User: The target is a DNA-binding MarR family transcriptional regulator from Actinomycetes.

Target sequence: MPWRASICAYNHRVSAATDSTSHAIARVARLHRAAAERLLRRAGLHAGQELLMMLLWERGALPQGELIEQLGLDASTVTRMVQRLEQAGFVRRSRSSADRRAVIVEPTAAARALREQVGELWQELERLTLAGLAPEECAELVRLLAAVERNLSGQA

Starting binder: SDAEEADRILEEAARRLRRYLAEGPVSAEQAEEVRALLRRYSDVLVKSDLPRAEKRAGVIDALHAMFGLGPNGDPDVALRSLEAMVERRR

Predicted complex (target, then binder):
Amino acid sequence: MPWRASICAYNHRVSAATDSTSHAIARVARLHRAAAERLLRRAGLHAGQELLMMLLWERGALPQGELIEQLGLDASTVTRMVQRLEQAGFVRRSRSSADRRAVIVEPTAAARALREQVGELWQELERLTLAGLAPEECAELVRLLAAVERNLSGQA
Amino acid sequence: SDAEEADRILEEAARRLRRYLAEGPVSAEQAEEVRALLRRYSDVLVKSDLPRAEKRAGVIDALHAMFGLGPNGDPDVALRSLEAMVERRR
């Protein structure tokens, strides 16, 4: 659900005095993110860690420098995330045999079960988000959100 | 430029996935082809001159699309995500 995750990462402070489409978007995004975070905590993940794990699941073992570069976060933030994931048993660190300065981060066997849990949690989040909507309403919602996203993307 | 190359790769990923979905259920091999394009997209995007926030958002969106093309994903949702990503770049 990539566009939904992008919307959820978009946190706005909402004024209670204004009842507009902008406030509805911000409130839904905040609530959706909160729901995602609650579900991910049941899997033992903190905010942001799921993206790092998704990168490792897709790419396999990677130098920590590659994680920093791909995630676009500062090095200290990524280092702390890796340390916490290692403490939780989801990754391990080692030195590259080709370059002893490079720390290699790889997912553990426990991370396979985590991947499946994360996938199930995303499906559950989808069901929770769309509960009570007819299939045609869900399709319309996705189409309308895509139109709004296009308007906001800074049309050149 | 690297930004233009990233855009071309993303457009190809979207075109290919749309074609596969029109032909029937997306096979594991077809999903892997699109994921490989998205990995290449992310690598080229990171090297580009775009602002860091824009590069980060693109990598995150690509990861979510690749996850949507995995065993527990929904290729129709992944396609909508790819199409939205392409539209944002226009």

Advisor: All structures and binding outcomes here are computer predictions, not measurements.

User: What happens with R35→K, D61→Q and M66→K in the binder?

Advisor: The design is a far poorer predicted binder. Originally, R35 on helix 2 forms a salt bridge with target E58, M66 on helix 3 packs against that same glutamate, and D61 has no lasting contact. The variant has no reliable pose, and no single substitution can be blamed.

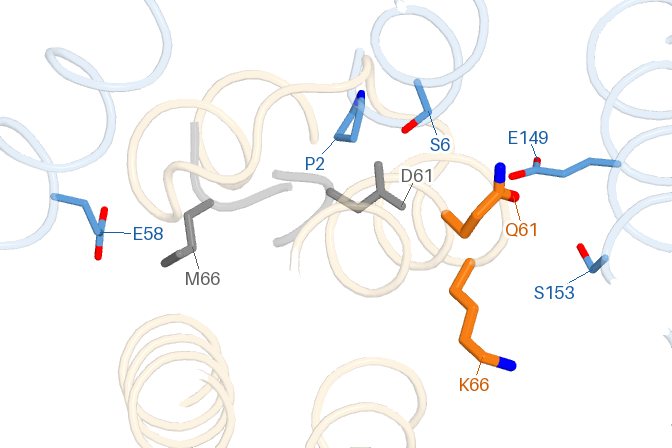
D61→Q and M66→K overlaid on the earlier pose, with old side chains gray, new ones orange and target residues, including E58, blue. Only one of the repeated predictions is pictured each time, with dashes for its possible hydrogen bonds; some don't hold up in repeat predictions, and the text doesn't count them.

User: What about R39→A alone?

Advisor: It underperforms badly in silico. On helix 2, R39 lies against target E58 and R59 and pairs its charge with E58. Alanine has neither the reach nor the charge, which probably explains why no convincing complex forms.

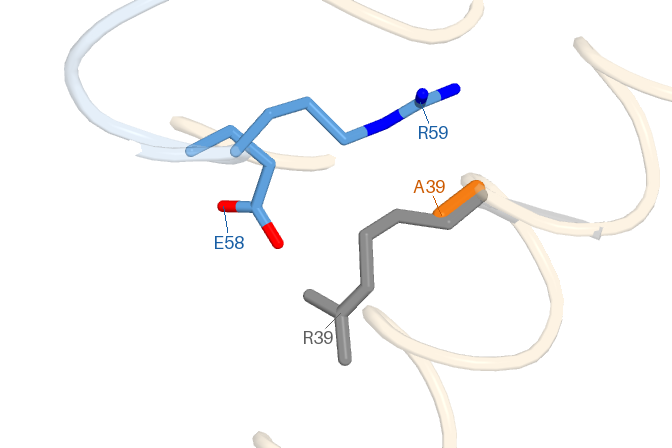
R39→A overlaid beside target E58 and R59.

User: And L63→A?

Advisor: That is a large predicted loss, with no dependable pose. L63 on helix 3 rests on target M54 and L55, so trimming it to a methyl group likely leaves a gap in the hydrophobic contact.

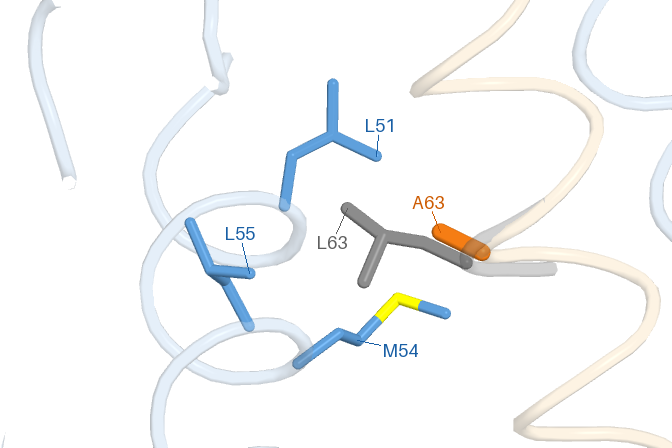
L63→A overlaid near target L51, M54 and L55.

User: How do R39→G, R52→Q and S81→K fare together?

Advisor: They are expected to hurt greatly. Binder R52 only grazes target G72, and S81 makes no steady contact. Glycine removes the salt bridge to target E58 and tends to loosen helices, making it the likeliest reason the pose becomes uncertain.

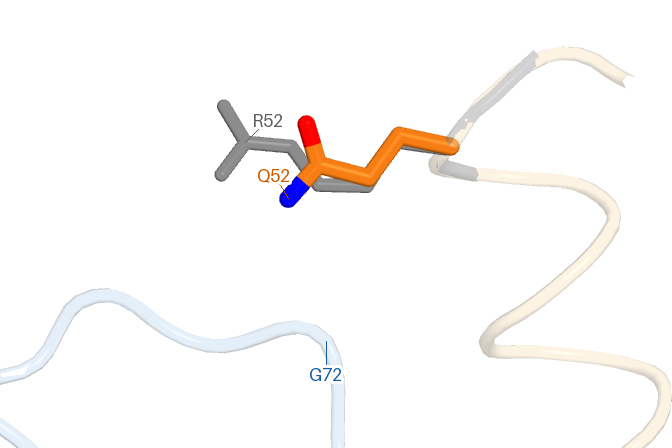
R52→Q overlaid beside target G72.

User: What of R39→N, R56→M and P71→Y?

Advisor: This design is far inferior by the score, and its placement is unclear. Besides losing R39, it gives up R56 on helix 3, which hydrogen-bonds to the backbone of target L71 and packs on L71 and G72. Methionine's side chain cannot donate that bond. The binder's loop residue P71 only brushes target R115.

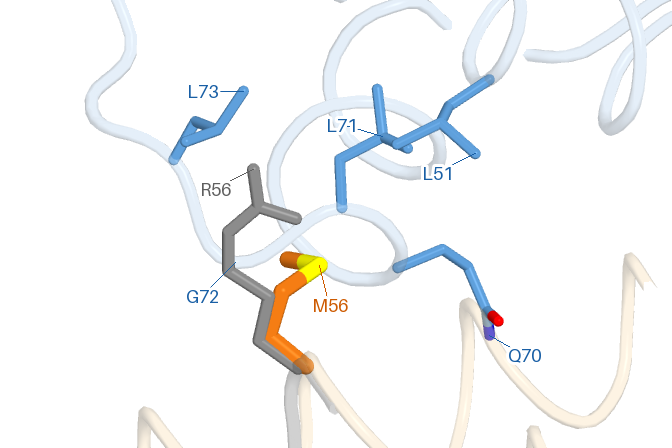
R56→M overlaid near target L71, G72 and L73.

User: What do V46→R, M66→L and S81→Y do?

Advisor: Predicted binding is about level, so the starting design remains the running best. V46 on helix 2 packs on target E69 and Q70. Arginine keeps the Q70 contact and forms a salt bridge with E69, but approaches the target's positive R59. Binder L66 packs on target E58 as methionine does, and Y81 makes no steady contact.

Elsewhere, binder R80 gains a salt bridge to target E126, while binder D43 loses its hydrogen bond to target Q70. Gains and losses may cancel.

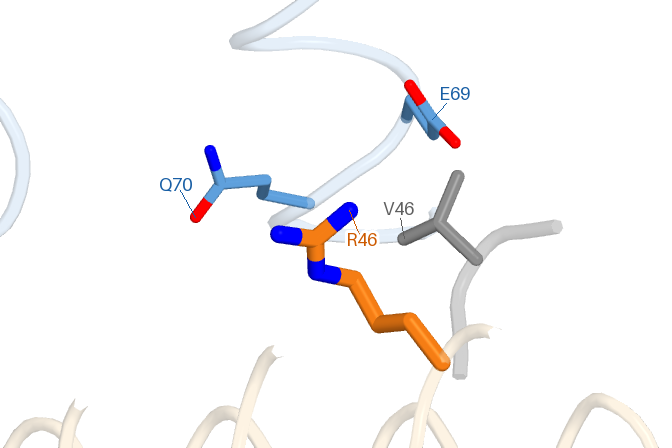
V46→R beside target E69 and Q70.

User: How about S42→Y, S81→T and E87→I?

Advisor: The predicted loss is large, leaving no trustworthy pose. S42 on helix 2 lightly touches target R59 and Q70, while the two helix 4 residues lack steady contacts. A bulky tyrosine may crowd the interface, though it is not tested alone.

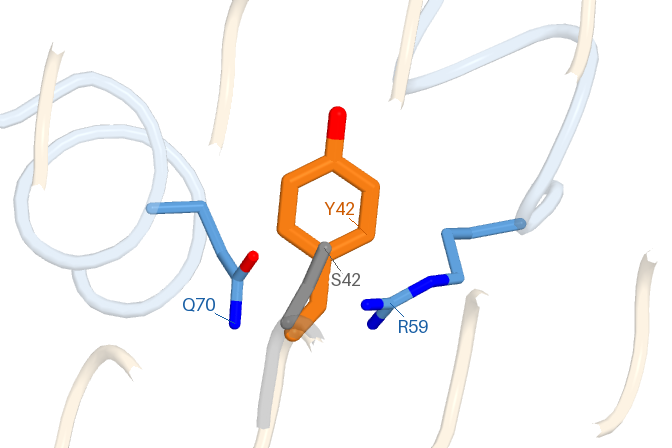
S42→Y overlaid near target R59 and Q70.

User: Does D7→L matter?

Advisor: It makes no real difference in silico and is not kept. Neither aspartate nor leucine at this helix 1 position engages the target.

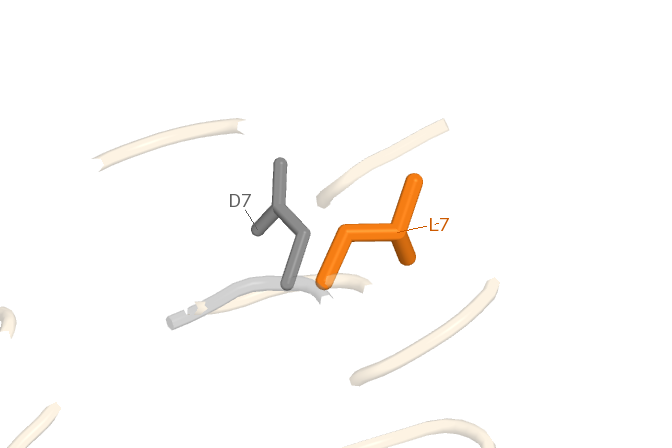
D7→L, with no target residue close enough to draw.

User: What about R39→I, D43→Q and H64→L?

Advisor: The design is a much poorer predicted binder, without a credible pose. D43 on helix 2 forms a salt bridge with target R59 and a hydrogen bond with Q70, and glutamine lacks its charge. H64 on helix 3 packs on target L51 and M54. Since R39 goes too, their individual costs are unknown.

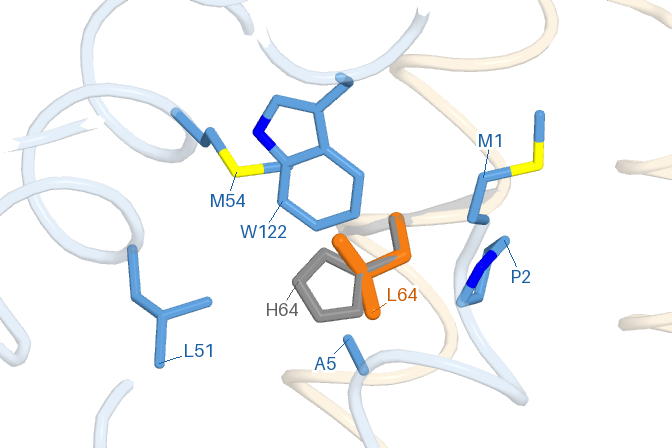
H64→L overlaid near target L51, M54 and W122.

User: And R56→M, A65→S and R88→K?

Advisor: These are expected to hurt severely. Binder R56 again loses its bond to the target backbone, while A65 has no regular contact to lose. R88 on helix 4 pairs with target E149 and packs on S153, and the shorter lysine may not reproduce this. With the pose unresolved, either arginine could be responsible.

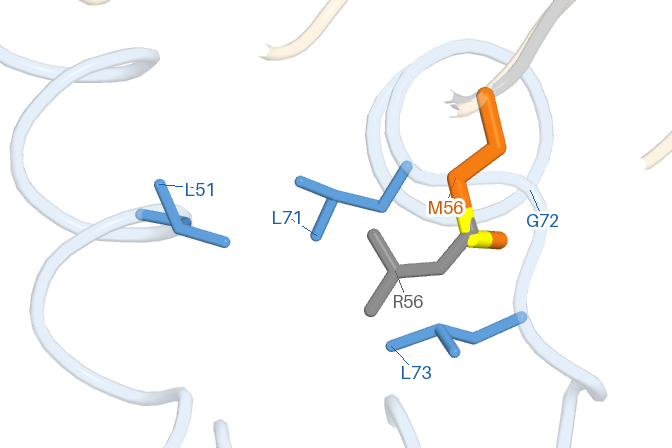
R56→M overlaid near target L51, L71, G72 and L73.

User: What does R39→E do?

Advisor: It is far inferior by the score, with no settled pose. Glutamate could in principle pair with target R59, but it replaces the salt bridge to E58 with likely repulsion. Every replacement tried here suggests a need for arginine's length and positive charge.

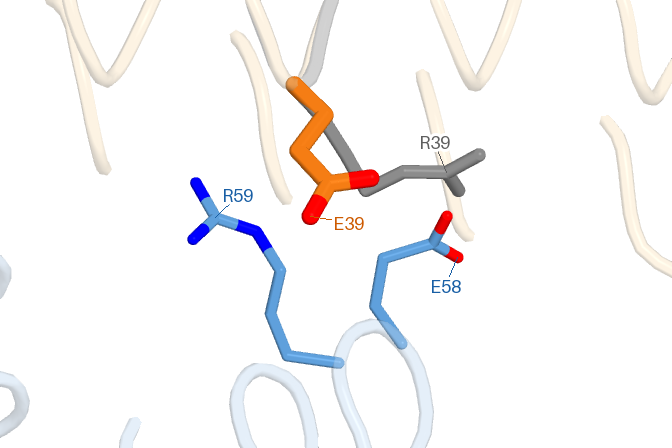
R39→E overlaid beside target E58 and R59.

User: And Y41→F?

Advisor: It outperforms the starting design in silico and becomes the running best. Neither ring at this helix 2 position has steady target contact. Elsewhere, binder F67 gains packing on target R115, while binder R56 stops packing on target L71 and G72. Removing the hydroxyl may adjust how the binder's helices sit together, but the contacts do not establish why it helps.

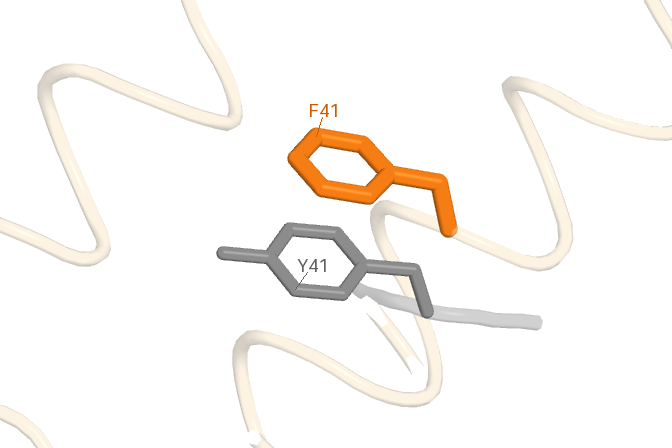
Y41→F, with no target residue near enough to show.

User: On that background, what do M66→Q, R80→S and R88→K do?

Advisor: They bring a large predicted loss, and no reliable complex. Binder M66 packs on target E58, R88 forms a salt bridge with target E149, and R80 has no steady partner. A more polar residue at 66 or a shorter one at 88 could be the cause.

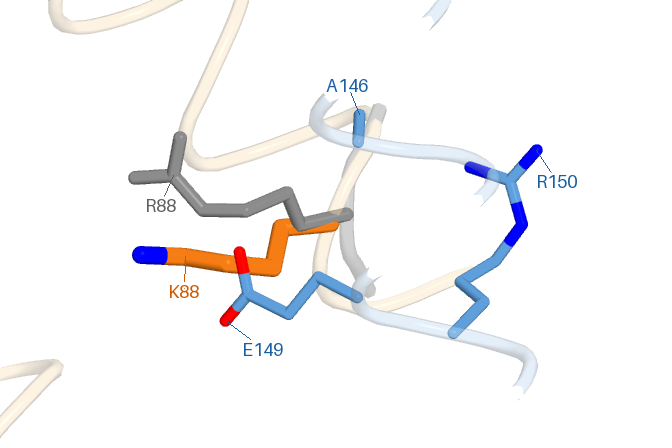
R88→K overlaid near target A146, E149 and R150.

User: How does F67→L fare?

Advisor: It underperforms by a wide margin in silico, and its pose is uncertain. F67 on helix 3 nestles among target M54, W57, R115, V118, G119 and W122. Leucine is also hydrophobic, but probably cannot fill this pocket as a broad aromatic ring does.

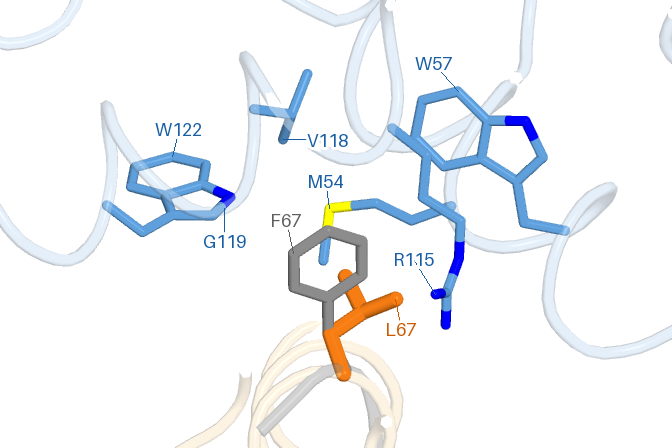
F67→L overlaid among target M54, W57, V118 and W122.

User: What about V44→A, G68→A and D76→E?

Advisor: This is a better predicted binder, and the new running best, with Y41→F retained. None of these positions, on helices 2, 3 and 4, steadily contacts the target before or after, and binder V59 loses its packing on target Q70, so contacts do not explain the gain. All three new residues favor helices more than the old ones and may steady the fold, but none can be credited individually.

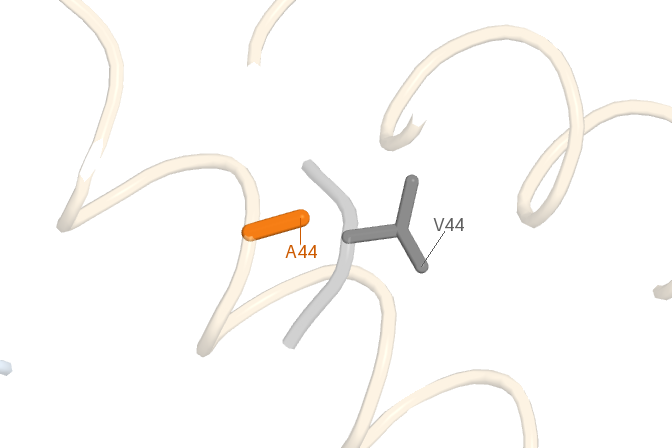
V44→A, with no target residue within drawing range.

User: And F67→V?

Advisor: It is inferior to the running best by the score. Valine retains packing on target M54 but loses the rest of the pocket, including W57 and W122. As with leucine, the missing ring seems to matter. The contacts do not explain valine's milder loss, and the backgrounds differ.

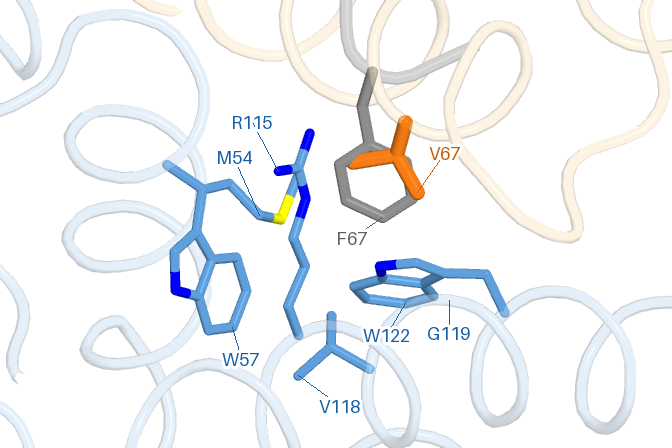
F67→V among target M54, W57, V118 and W122.

User: What happens with R35→N, R52→K and H64→Y?

Advisor: The combination is expected to hurt. Binder N35 scarcely reaches target E58, losing the salt bridge. Binder K52 packs on target G72, whereas arginine hydrogen-bonds to its backbone in the running best. Tyrosine at 64 extends histidine's packing on target M54 to L51 and W122. The lost polar bonds may outweigh that packing, unless the larger ring is itself unhelpful.

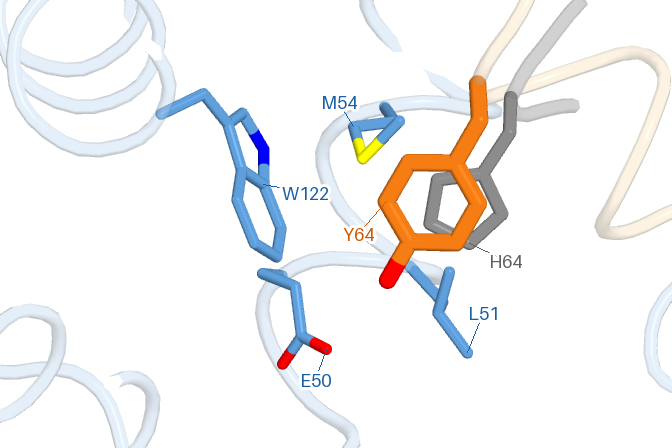
H64→Y near target E50, L51, M54 and W122.

User: And D43→E, P71→L and R88→K?

Advisor: The design underperforms heavily in silico, with no clear pose. Both charges are preserved, but changed lengths may disturb binder D43's bonds to target R59 and Q70, or binder R88's salt bridge to target E149. Replacing P71, which only skims target R115, could also reshape the binder's loop.

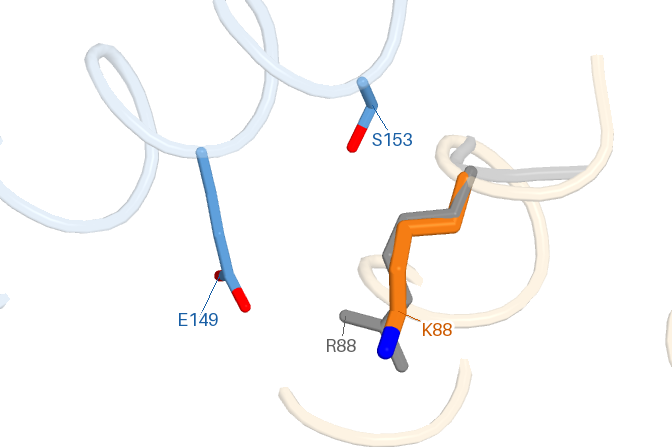
R88→K overlaid beside target E149 and S153.

User: Which design is best overall, and what does this target want?

Advisor: The one carrying Y41→F, V44→A, G68→A and D76→E is a far better predicted binder than the start, with a confidently modelled interface.

Its sequence: SDAEEADRILEEAARRLRRYLAEGPVSAEQAEEVRALLRRFSDALVKSDLPRAEKRAGVIDALHAMFALGPNGDPEVALRSLEAMVERRR

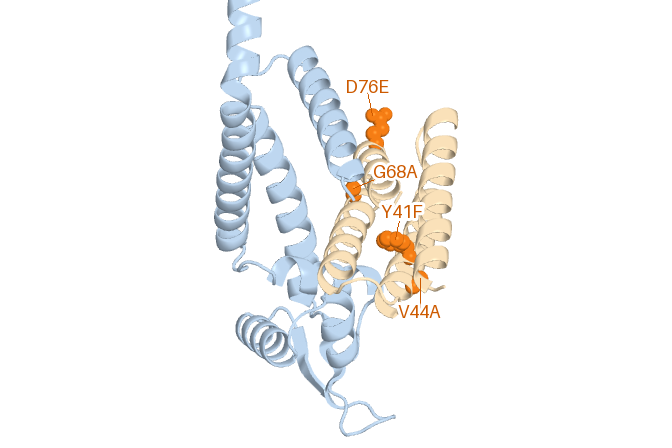
The whole final complex, with the target pale blue, the binder pale orange and changed side chains as orange spheres.

The predictions favor a hydrophobic center on binder helix 3: aromatic F67 in the pocket lined by target W57 and W122, and L63 against target M54 and L55. On binder helix 2, they favor R39 paired with target E58. Single substitutions support all three.

With less certainty, because they change only in combinations, the predictions favor keeping binder R35 at target E58, acidic D43 at target R59 and Q70, and a nonpolar residue at binder position 66. The same goes for binder R52 and R56 bonding to the backbone of target G72 and L71, and binder R88 at target E149.

They disfavor shrinking L63 or F67, removing or reversing the charge of R39, and possibly adding bulk at binder S42. With those contacts preserved, the predicted gains come from small changes at positions that make no steady contact with the target.